# Shaping a nanobody against a PilZ domain protein

The target, a PilZ domain-containing protein from Alphaproteobacteria (possibly just one domain of it): MRPCVNFGSNLAYSEIRREGREDVYYRARAFGPDAKQLNFIIVNISPHGLMARCDDAFETGARIRVVLPHAGTVVADVRWALGGRIGCQFERAIDLASYYELISTMVKAK

The starting binder, a 124-residue nanobody: DVQLVESGGGLVHPGGSLRLSCAASGRTFSIFAMGWFRQAPGKDREFVAAILISDGFAYYADSVQGRFTISRDNDKNSVYLQMNSLKPEDTAVYYCAANLGYYSPVDEKKYDYWGRGTQVTVSS

In silico complex, binder last:
Amino acid sequence: MRPCVNFGSNLAYSEIRREGREDVYYRARAFGPDAKQLNFIIVNISPHGLMARCDDAFETGARIRVVLPHAGTVVADVRWALGGRIGCQFERAIDLASYYELISTMVKAK
Amino acid sequence: DVQLVESGGGLVHPGGSLRLSCAASGRTFSIFAMGWFRQAPGKDREFVAAILISDGFAYYADSVQGRFTISRDNDKNSVYLQMNSLKPEDTAVYYCAANLGYYSPVDEKKYDYWGRGTQVTVSS
Repeated sequence: MRPCVNFGSNLAYSEIRREGREDVYYRARAFGPDAKQLNFIIVNISPHGLMARCDDAFETGARIRVVLPHAGTVVADVRWALGGRIGCQFERAIDLASYYELISTMVKAK
Repeated sequence: DVQLVESGGGLVHPGGSLRLSCAASGRTFSIFAMGWFRQAPGKDREFVAAILISDGFAYYADSVQGRFTISRDNDKNSVYLQMNSLKPEDTAVYYCAANLGYYSPVDEKKYDYWGRGTQVTVSS
């Protein structure tokens, strides 16, 4: 018997492939390539990357370390930094179990 | 995927105002940033303004700073470009675009989806 898919709607299937992006406001411990601690406020996150408020300058490809609840320290590649915002992609996606725990913490802290 | 429909273009006299709208549909929850770009006849397309959907922070090209304002209505999946103090050099086709990755909001090459454009003409 073919599984009938138990998610309830076609939107649920689409969201499973792309879901996980969340607006948050989370002050995270983060460290630049020179191990300098950054003032780093995550405002959007997904399993694959984040956007944060950060006034430090970085070149594209710079690597920063970010301490995330339930996911530990992750390495984020800087894609851009402009006007006090920084966009990053994680070198490895956060596994979904850790990510849902992370979101529970970040959304509640807000 | 994402579909974008611009509206609000038209003909105005120098010093006038127009408000462009861009309505997004489809996988709008994936949109990271929305932007406006413009192309005048015989010129390359250029950045005008962009807004980060998460926190509403905006970026502007130097040529429009102080005259144009980008804003968003997340409930309507829409962004707006209020254009004041219009000049003849603002004449162009204006395109709405959507950036789905964590890429620079000002880099045209990082925008994944584009509208068909709306004509703005500033003329005496």

The site is a surface of target strands bordered by loops. Nonpolar M51, W80 and L82 lie among polar and charged residues, including N44, R21, R79 and R85, and all three of the binder's complementarity-determining regions (CDRs) reach this surface. Residues are numbered sequentially along each chain, not by an antibody scheme.

Every structure and outcome here is computed, and no affinity has been measured. Each candidate is made from the current lead, the best design so far, and compared with it.

## CDR2 and the surface around R85

What does F57G do to a CDR2 ring that rests against target G83 and R85? Computed binding goes up, and this candidate becomes the lead. G57 only grazes R85 and binder L52 loses touch with it, but binder D55 adds a salt bridge to target R53. Removing the ring may let the loop settle where its aspartate can reach both arginines.

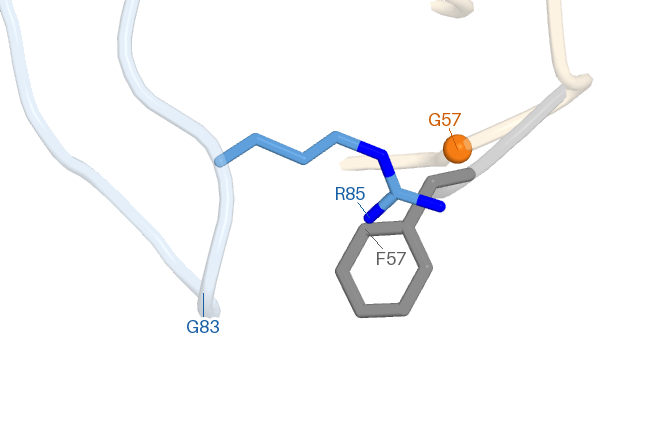
F57G is shown near target G83 and R85, with the old side chain gray, the new one orange and target residues blue. These views use one predicted model apiece and draw its polar contacts as dashes; the text follows the consensus of the predictions, so the two can differ.

How do L52W and Y59V fare together in CDR2? L52 lies against target M51 and W80, while Y59 touches target L82 and hydrogen-bonds to its backbone. The pair is predicted to be strongly deleterious. W52 extends its reach to L82 and R85, and V59 still touches L82 but has no hydroxyl for the hydrogen bond. Crowding, the lost bond or both could be responsible.

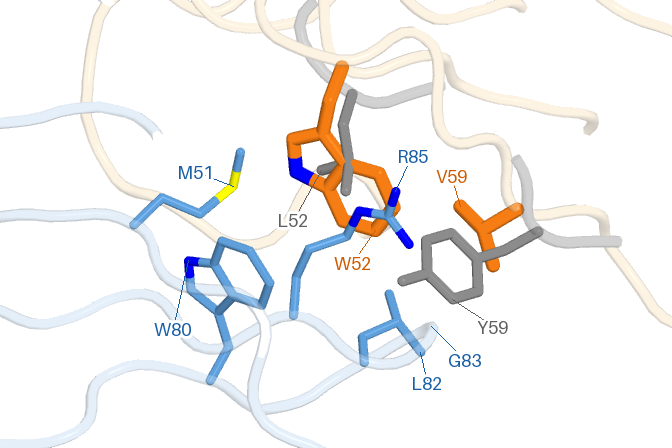
L52W and Y59V are shown with target M51, W80, L82 and R85.

What happens when D55E lengthens the binder's acid paired with target R53 and R85? The substitution is expected to reduce affinity. Glutamate keeps both salt bridges and also touches target V43, but binder S30 loses its backbone hydrogen bond to target R21. The extra methylene may displace the binder slightly, so reach seems to matter as well as charge.

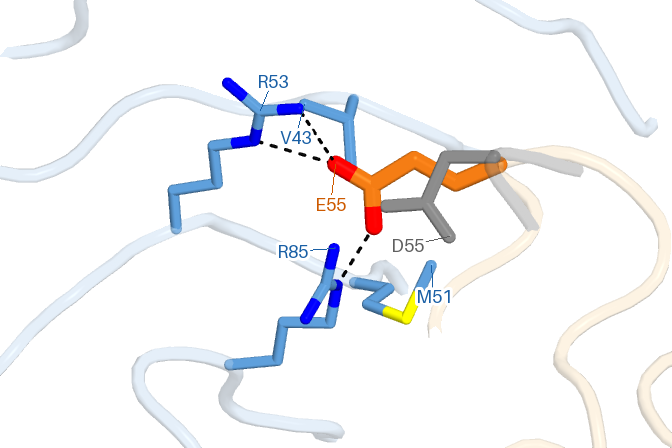
D55E is shown with target V43, R53 and R85, the old binder laid onto the new pose.

## CDR3, CDR1 and the surface from R21 to W80

What is the effect of Y102I in CDR3? The tyrosine nestles among target R21, N44, I45, S46, G49, L50 and M51. It hydrogen-bonds to R21, N44 and the S46 backbone, and its own backbone bonds to W80. Computed binding goes down. Isoleucine touches only R21, G49 and L50 and makes none of those hydrogen bonds, suggesting that hydrophobicity alone cannot satisfy this pocket.

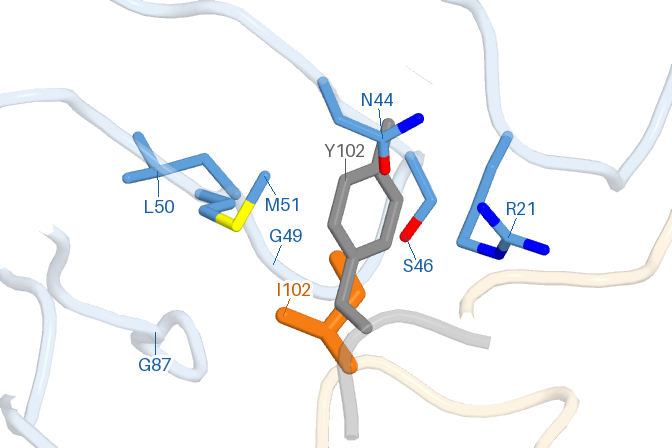
Y102I is shown among target R21, N44, S46, G49, L50 and M51.

And Y102D, which puts an acid in the same pocket near target R21? This is computed to be highly unfavorable. D102 retains only the backbone bond to W80, and neighboring binder Y103 loses its own bond to that residue. No salt bridge with R21 appears. Aspartate is probably too short to fill the space and costly to strip of water.

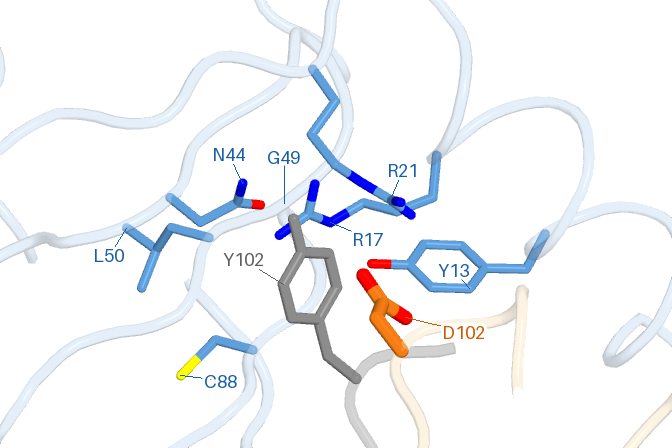
Y102D is shown with target R21, N44, G49 and L50.

What follows from combining F29M and Y103E? F29 in CDR1 contacts target E19, while Y103 in CDR3 leans on target R79 and hydrogen-bonds to Q89 and, through its backbone, W80. The combination is expected to enhance affinity, and both substitutions join the lead. E103 keeps the backbone bond and forms a salt bridge with R79, although binder K110 now sits near that like charge. M29 brushes target R21, and binder S30 gains a hydrogen bond to E19. The salt bridge is a plausible contributor, but the effects of the substitutions cannot be separated.

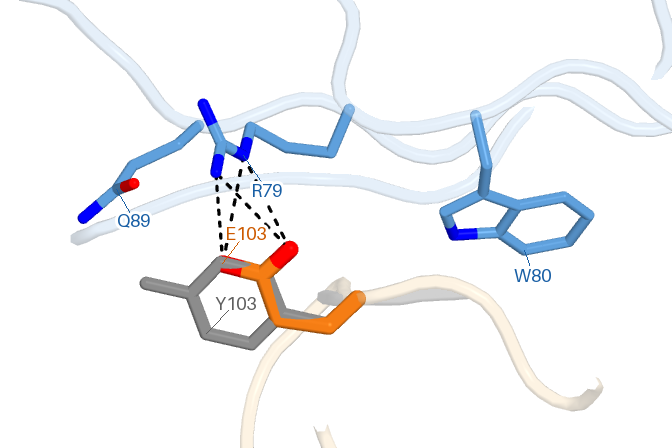
Y103E is shown with target R79, W80 and Q89.

How does CDR3 respond to L100E with P105M? L100 makes a backbone hydrogen bond to target R21, and P105 sits against target W80 and L82. Computed binding falls sharply. The candidate cannot be placed reliably on the target, so there are no new contacts to interpret. Losing proline's rigidity or introducing a charge might disturb the loop, but either explanation is a guess.

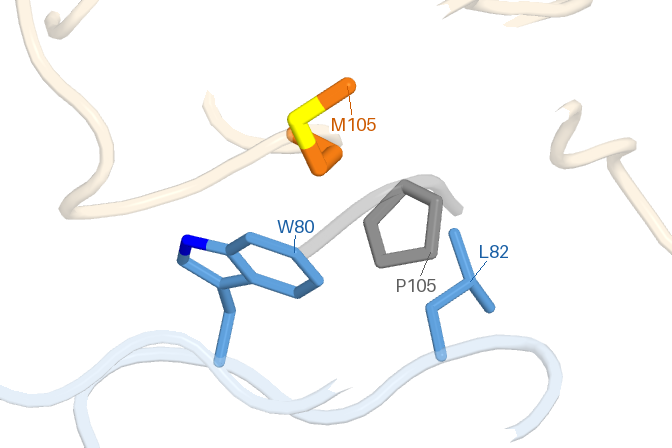
P105M is shown with target W80 and L82.

Does N99L matter, at a CDR3 position with no consistent target contact? It is predicted to be beneficial and is carried into the lead. L99 makes no consistent contact either, and binder P105 loses touch with target L82. The contacts do not explain the gain, though an effect on the loop's own shape is possible.

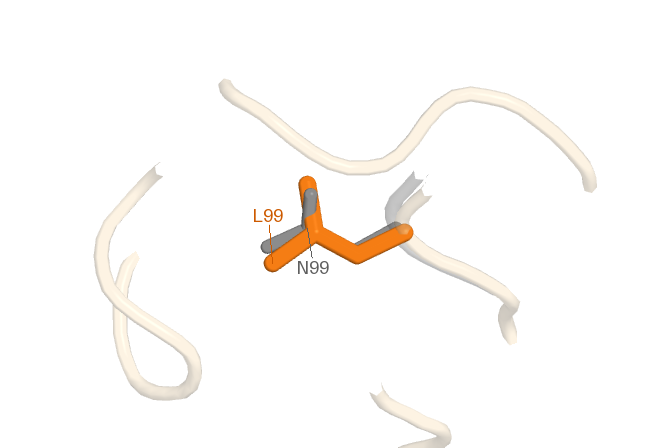
N99L is shown with no target residue close enough to be drawn.

What does E103G do where the binder has a salt bridge to target R79 and a backbone bond to W80? Computed binding declines. Glycine preserves the backbone bond, but the salt bridge disappears and binder Y102 loses its packing against target N44 and I45. Although K110 is no longer close to R79, that relief seems insufficient. Glutamate likely helps both by pairing with the arginine and by steadying its neighbor.

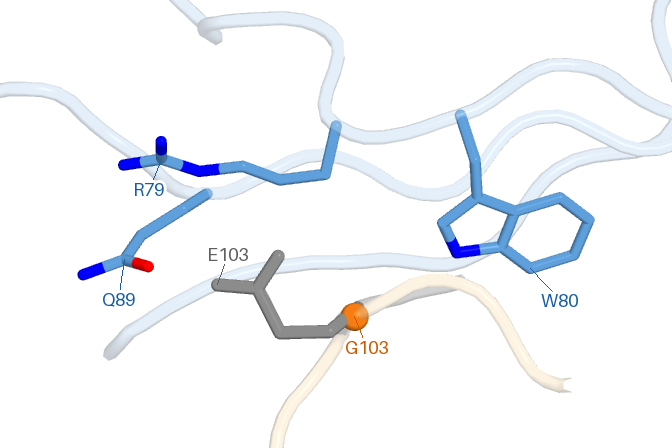
E103G is shown with target R79, W80 and Q89.

## The loops around M51 and N44

What comes of D55N together with Y59W? In the current lead, D55 pairs with target R53 and R85, and Y59 touches target L82 and bonds to its backbone. The pair is expected to reduce affinity greatly. Neutral N55 loses the salt bridges and merely skims M51. W59 contacts W80 and L82 without the hydrogen bond, and binder S30 loses its bond to R21. Polar interactions vanish at both positions, so neither substitution can be singled out.

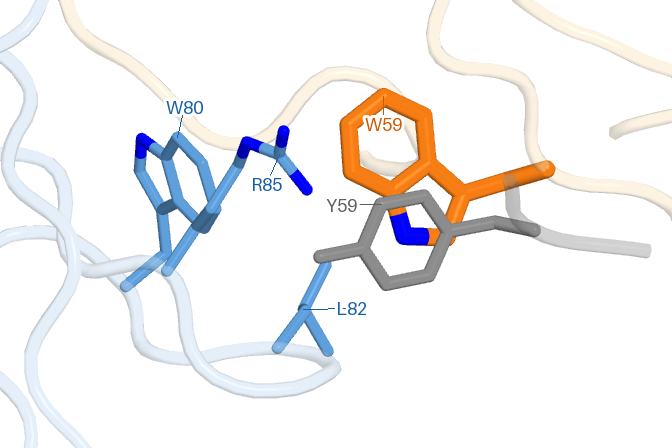
Y59W is shown with target W80, L82 and R85.

How does Y102M, with its long, flexible side chain, compare with the tyrosine that spans the target pocket from R21 and N44 to M51? It is predicted to be strongly deleterious. Methionine touches only L50 and M51, and the position's hydrogen bonds are gone, even as binder E103 gains one to target Q89. Taken with isoleucine and aspartate, this suggests that the pocket needs tyrosine's combination of a broad ring and a polar tip.

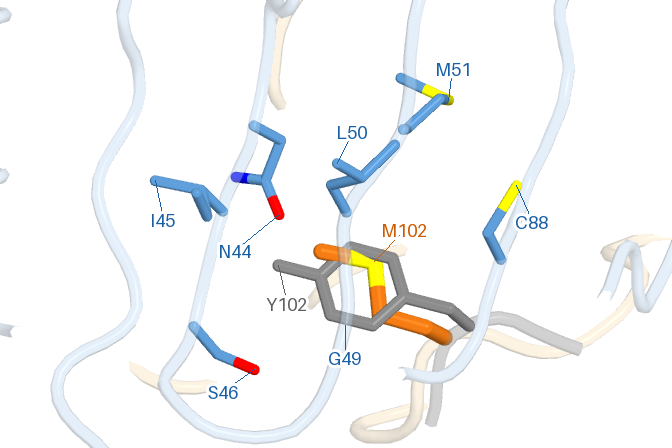
Y102M is shown among target N44, S46, G49, L50 and M51.

What about L52F alone, where the binder's leucine now rests against just target M51? The computed effect is very unfavorable. Phenylalanine touches W80 and R85 as well as M51, so more contact need not mean a better fit. As with tryptophan earlier, an aromatic ring may be too bulky or too rigid for this space.

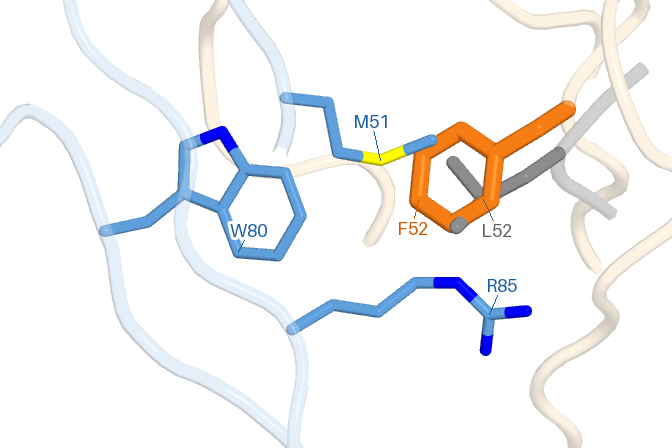
L52F is shown with target M51, W80 and R85.

What does S54W do to the CDR2 serine that sits against target N44? Computed binding drops steeply. Tryptophan reaches target D23 as well as N44, and binder Y59 gains a hydrogen bond to R85, but the backbone bond from binder S30 to R21 is lost. The large ring probably forces an adjustment in how the loops sit against this polar patch.

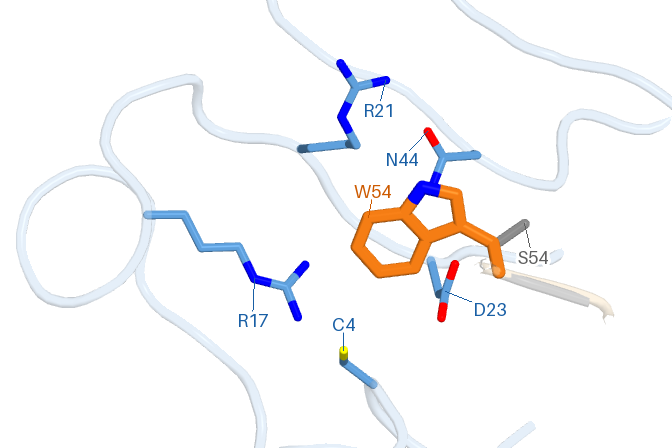
S54W is shown with target R21, D23 and N44, the old binder laid onto the new pose.

## The target's N-terminal region and the W80 patch

How does R27G affect a CDR1 residue in glancing contact with target R17 and E19? It is predicted to be neutral, and the lead keeps R27. Glycine has no consistent target contact, which suggests that the arginine contributes little at this edge.

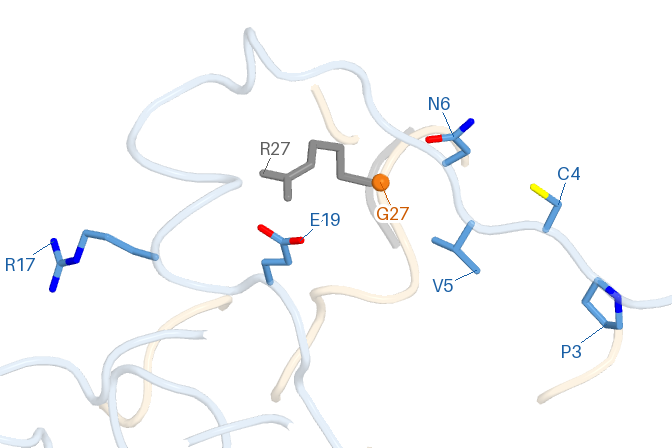
R27G is shown near target N6, R17 and E19.

What about D112E, at a CDR3 position that makes no lasting contact with the target? Computed binding stays about the same, and the substitution is not retained. The modelled pose shifts, but E112 also remains out of steady contact. Keeping the charge while adding a little length seems to matter little here.

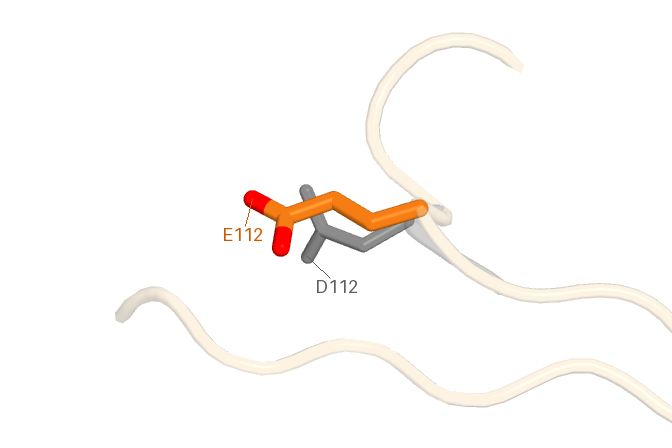
D112E is shown with the old binder laid onto the new pose and no target residue close enough to be drawn.

How does S104W fare in place of the CDR3 serine lying against target W80? It is expected to reduce affinity substantially. W104 touches both W80 and L82, but binder Y59 and V106 lose contact with L82, and Y59's hydrogen bond goes too. The tryptophan appears to take up a surface that its neighbors were already using well.

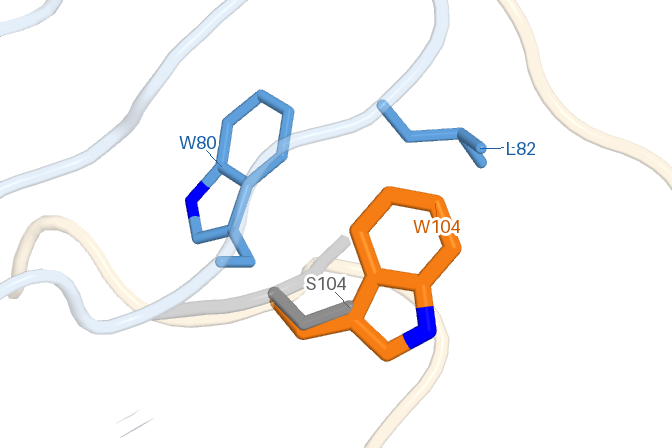
S104W is shown with target W80 and L82.

What does R27Y bring to the CDR1 position that skims target R17 and E19? Computed binding is essentially unchanged, so the current lead stands. Tyrosine lightly touches target E15 and R18 instead. With arginine, glycine and tyrosine all faring alike, this position looks peripheral.

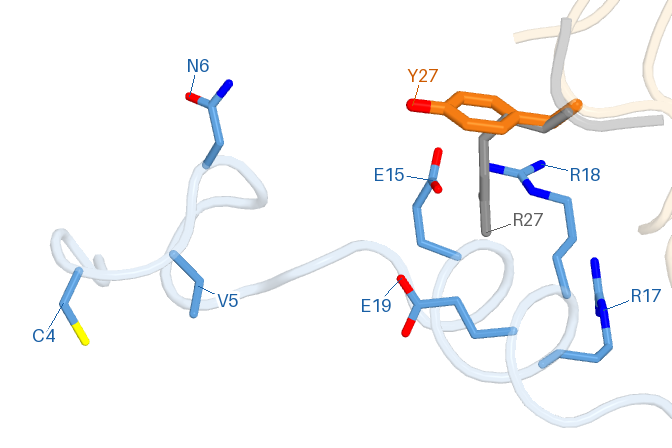
R27Y is shown near target E15, R17, R18 and E19.

What happens when L52K replaces the binder's leucine beside target M51? The substitution is predicted to be severely deleterious, and no trustworthy binding arrangement emerges. A positive charge would plausibly be unwelcome between nonpolar M51 and W80 and near R85, but there are no reliable contacts to confirm this.

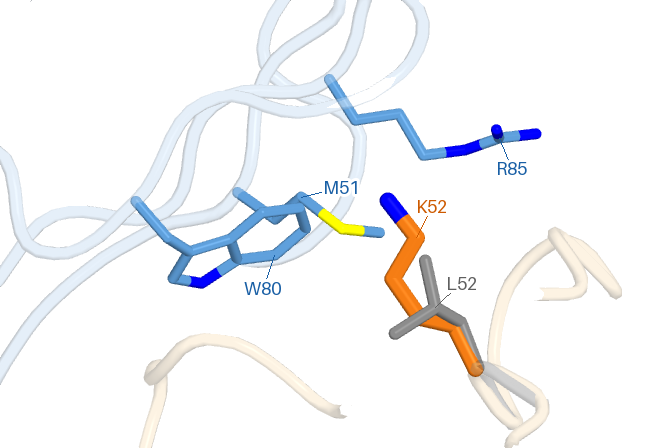
L52K is shown with target M51, W80 and R85, the variant laid onto the earlier design's pose.

## The resulting design

The best design overall carries F29M, F57G, N99L and Y103E. Its computed binding is far better than that of the starting nanobody, and its interface is predicted with confidence.

Its sequence is: DVQLVESGGGLVHPGGSLRLSCAASGRTMSIFAMGWFRQAPGKDREFVAAILISDGGAYYADSVQGRFTISRDNDKNSVYLQMNSLKPEDTAVYYCAALLGYESPVDEKKYDYWGRGTQVTVSS

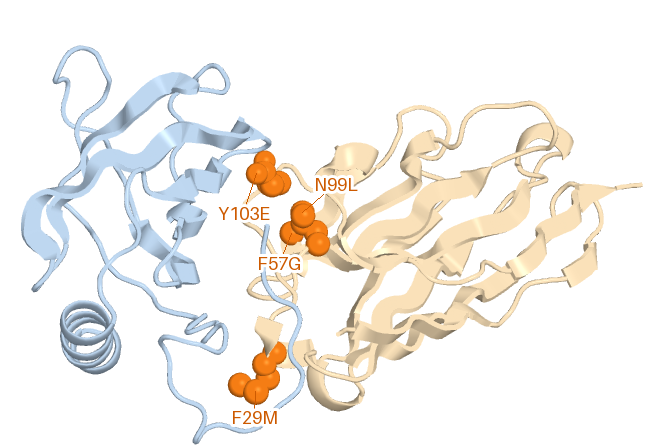
The whole final complex is shown with the target pale blue, the binder pale orange and the side chains that differ from the start as orange spheres.

## What this target wants

The predictions favor tyrosine at binder position 102, where its ring fills the pocket beside target G49, L50 and M51 and it hydrogen-bonds to R21, N44 and S46. Backbone bonds from binder 102 and 103 to target W80, and from binder S30 and L100 to target R21, accompany this anchor.

They also favor acids placed to meet the target's arginines: aspartate rather than glutamate at binder 55 for R53 and R85, and glutamate at 103 for R79. Glycine is preferred to phenylalanine at 57, and leucine to asparagine at 99, the latter for reasons the contacts leave open.

Around target M51, W80 and L82, the favored arrangement keeps binder L52 and S104, with F32, Y59, P105 and V106 completing the cover. Y59 and P105 were changed only alongside other residues and F32 and V106 were never changed, so their individual importance is less certain. Binder positions 27 and 112 tolerate the substitutions tried without predicted gain.

The predictions argue against aromatic rings or lysine at binder 52, tryptophan at 54 or 104, and aliphatic or acidic replacements for Y102. On this surface, added bulk repeatedly makes new contacts while lowering computed binding.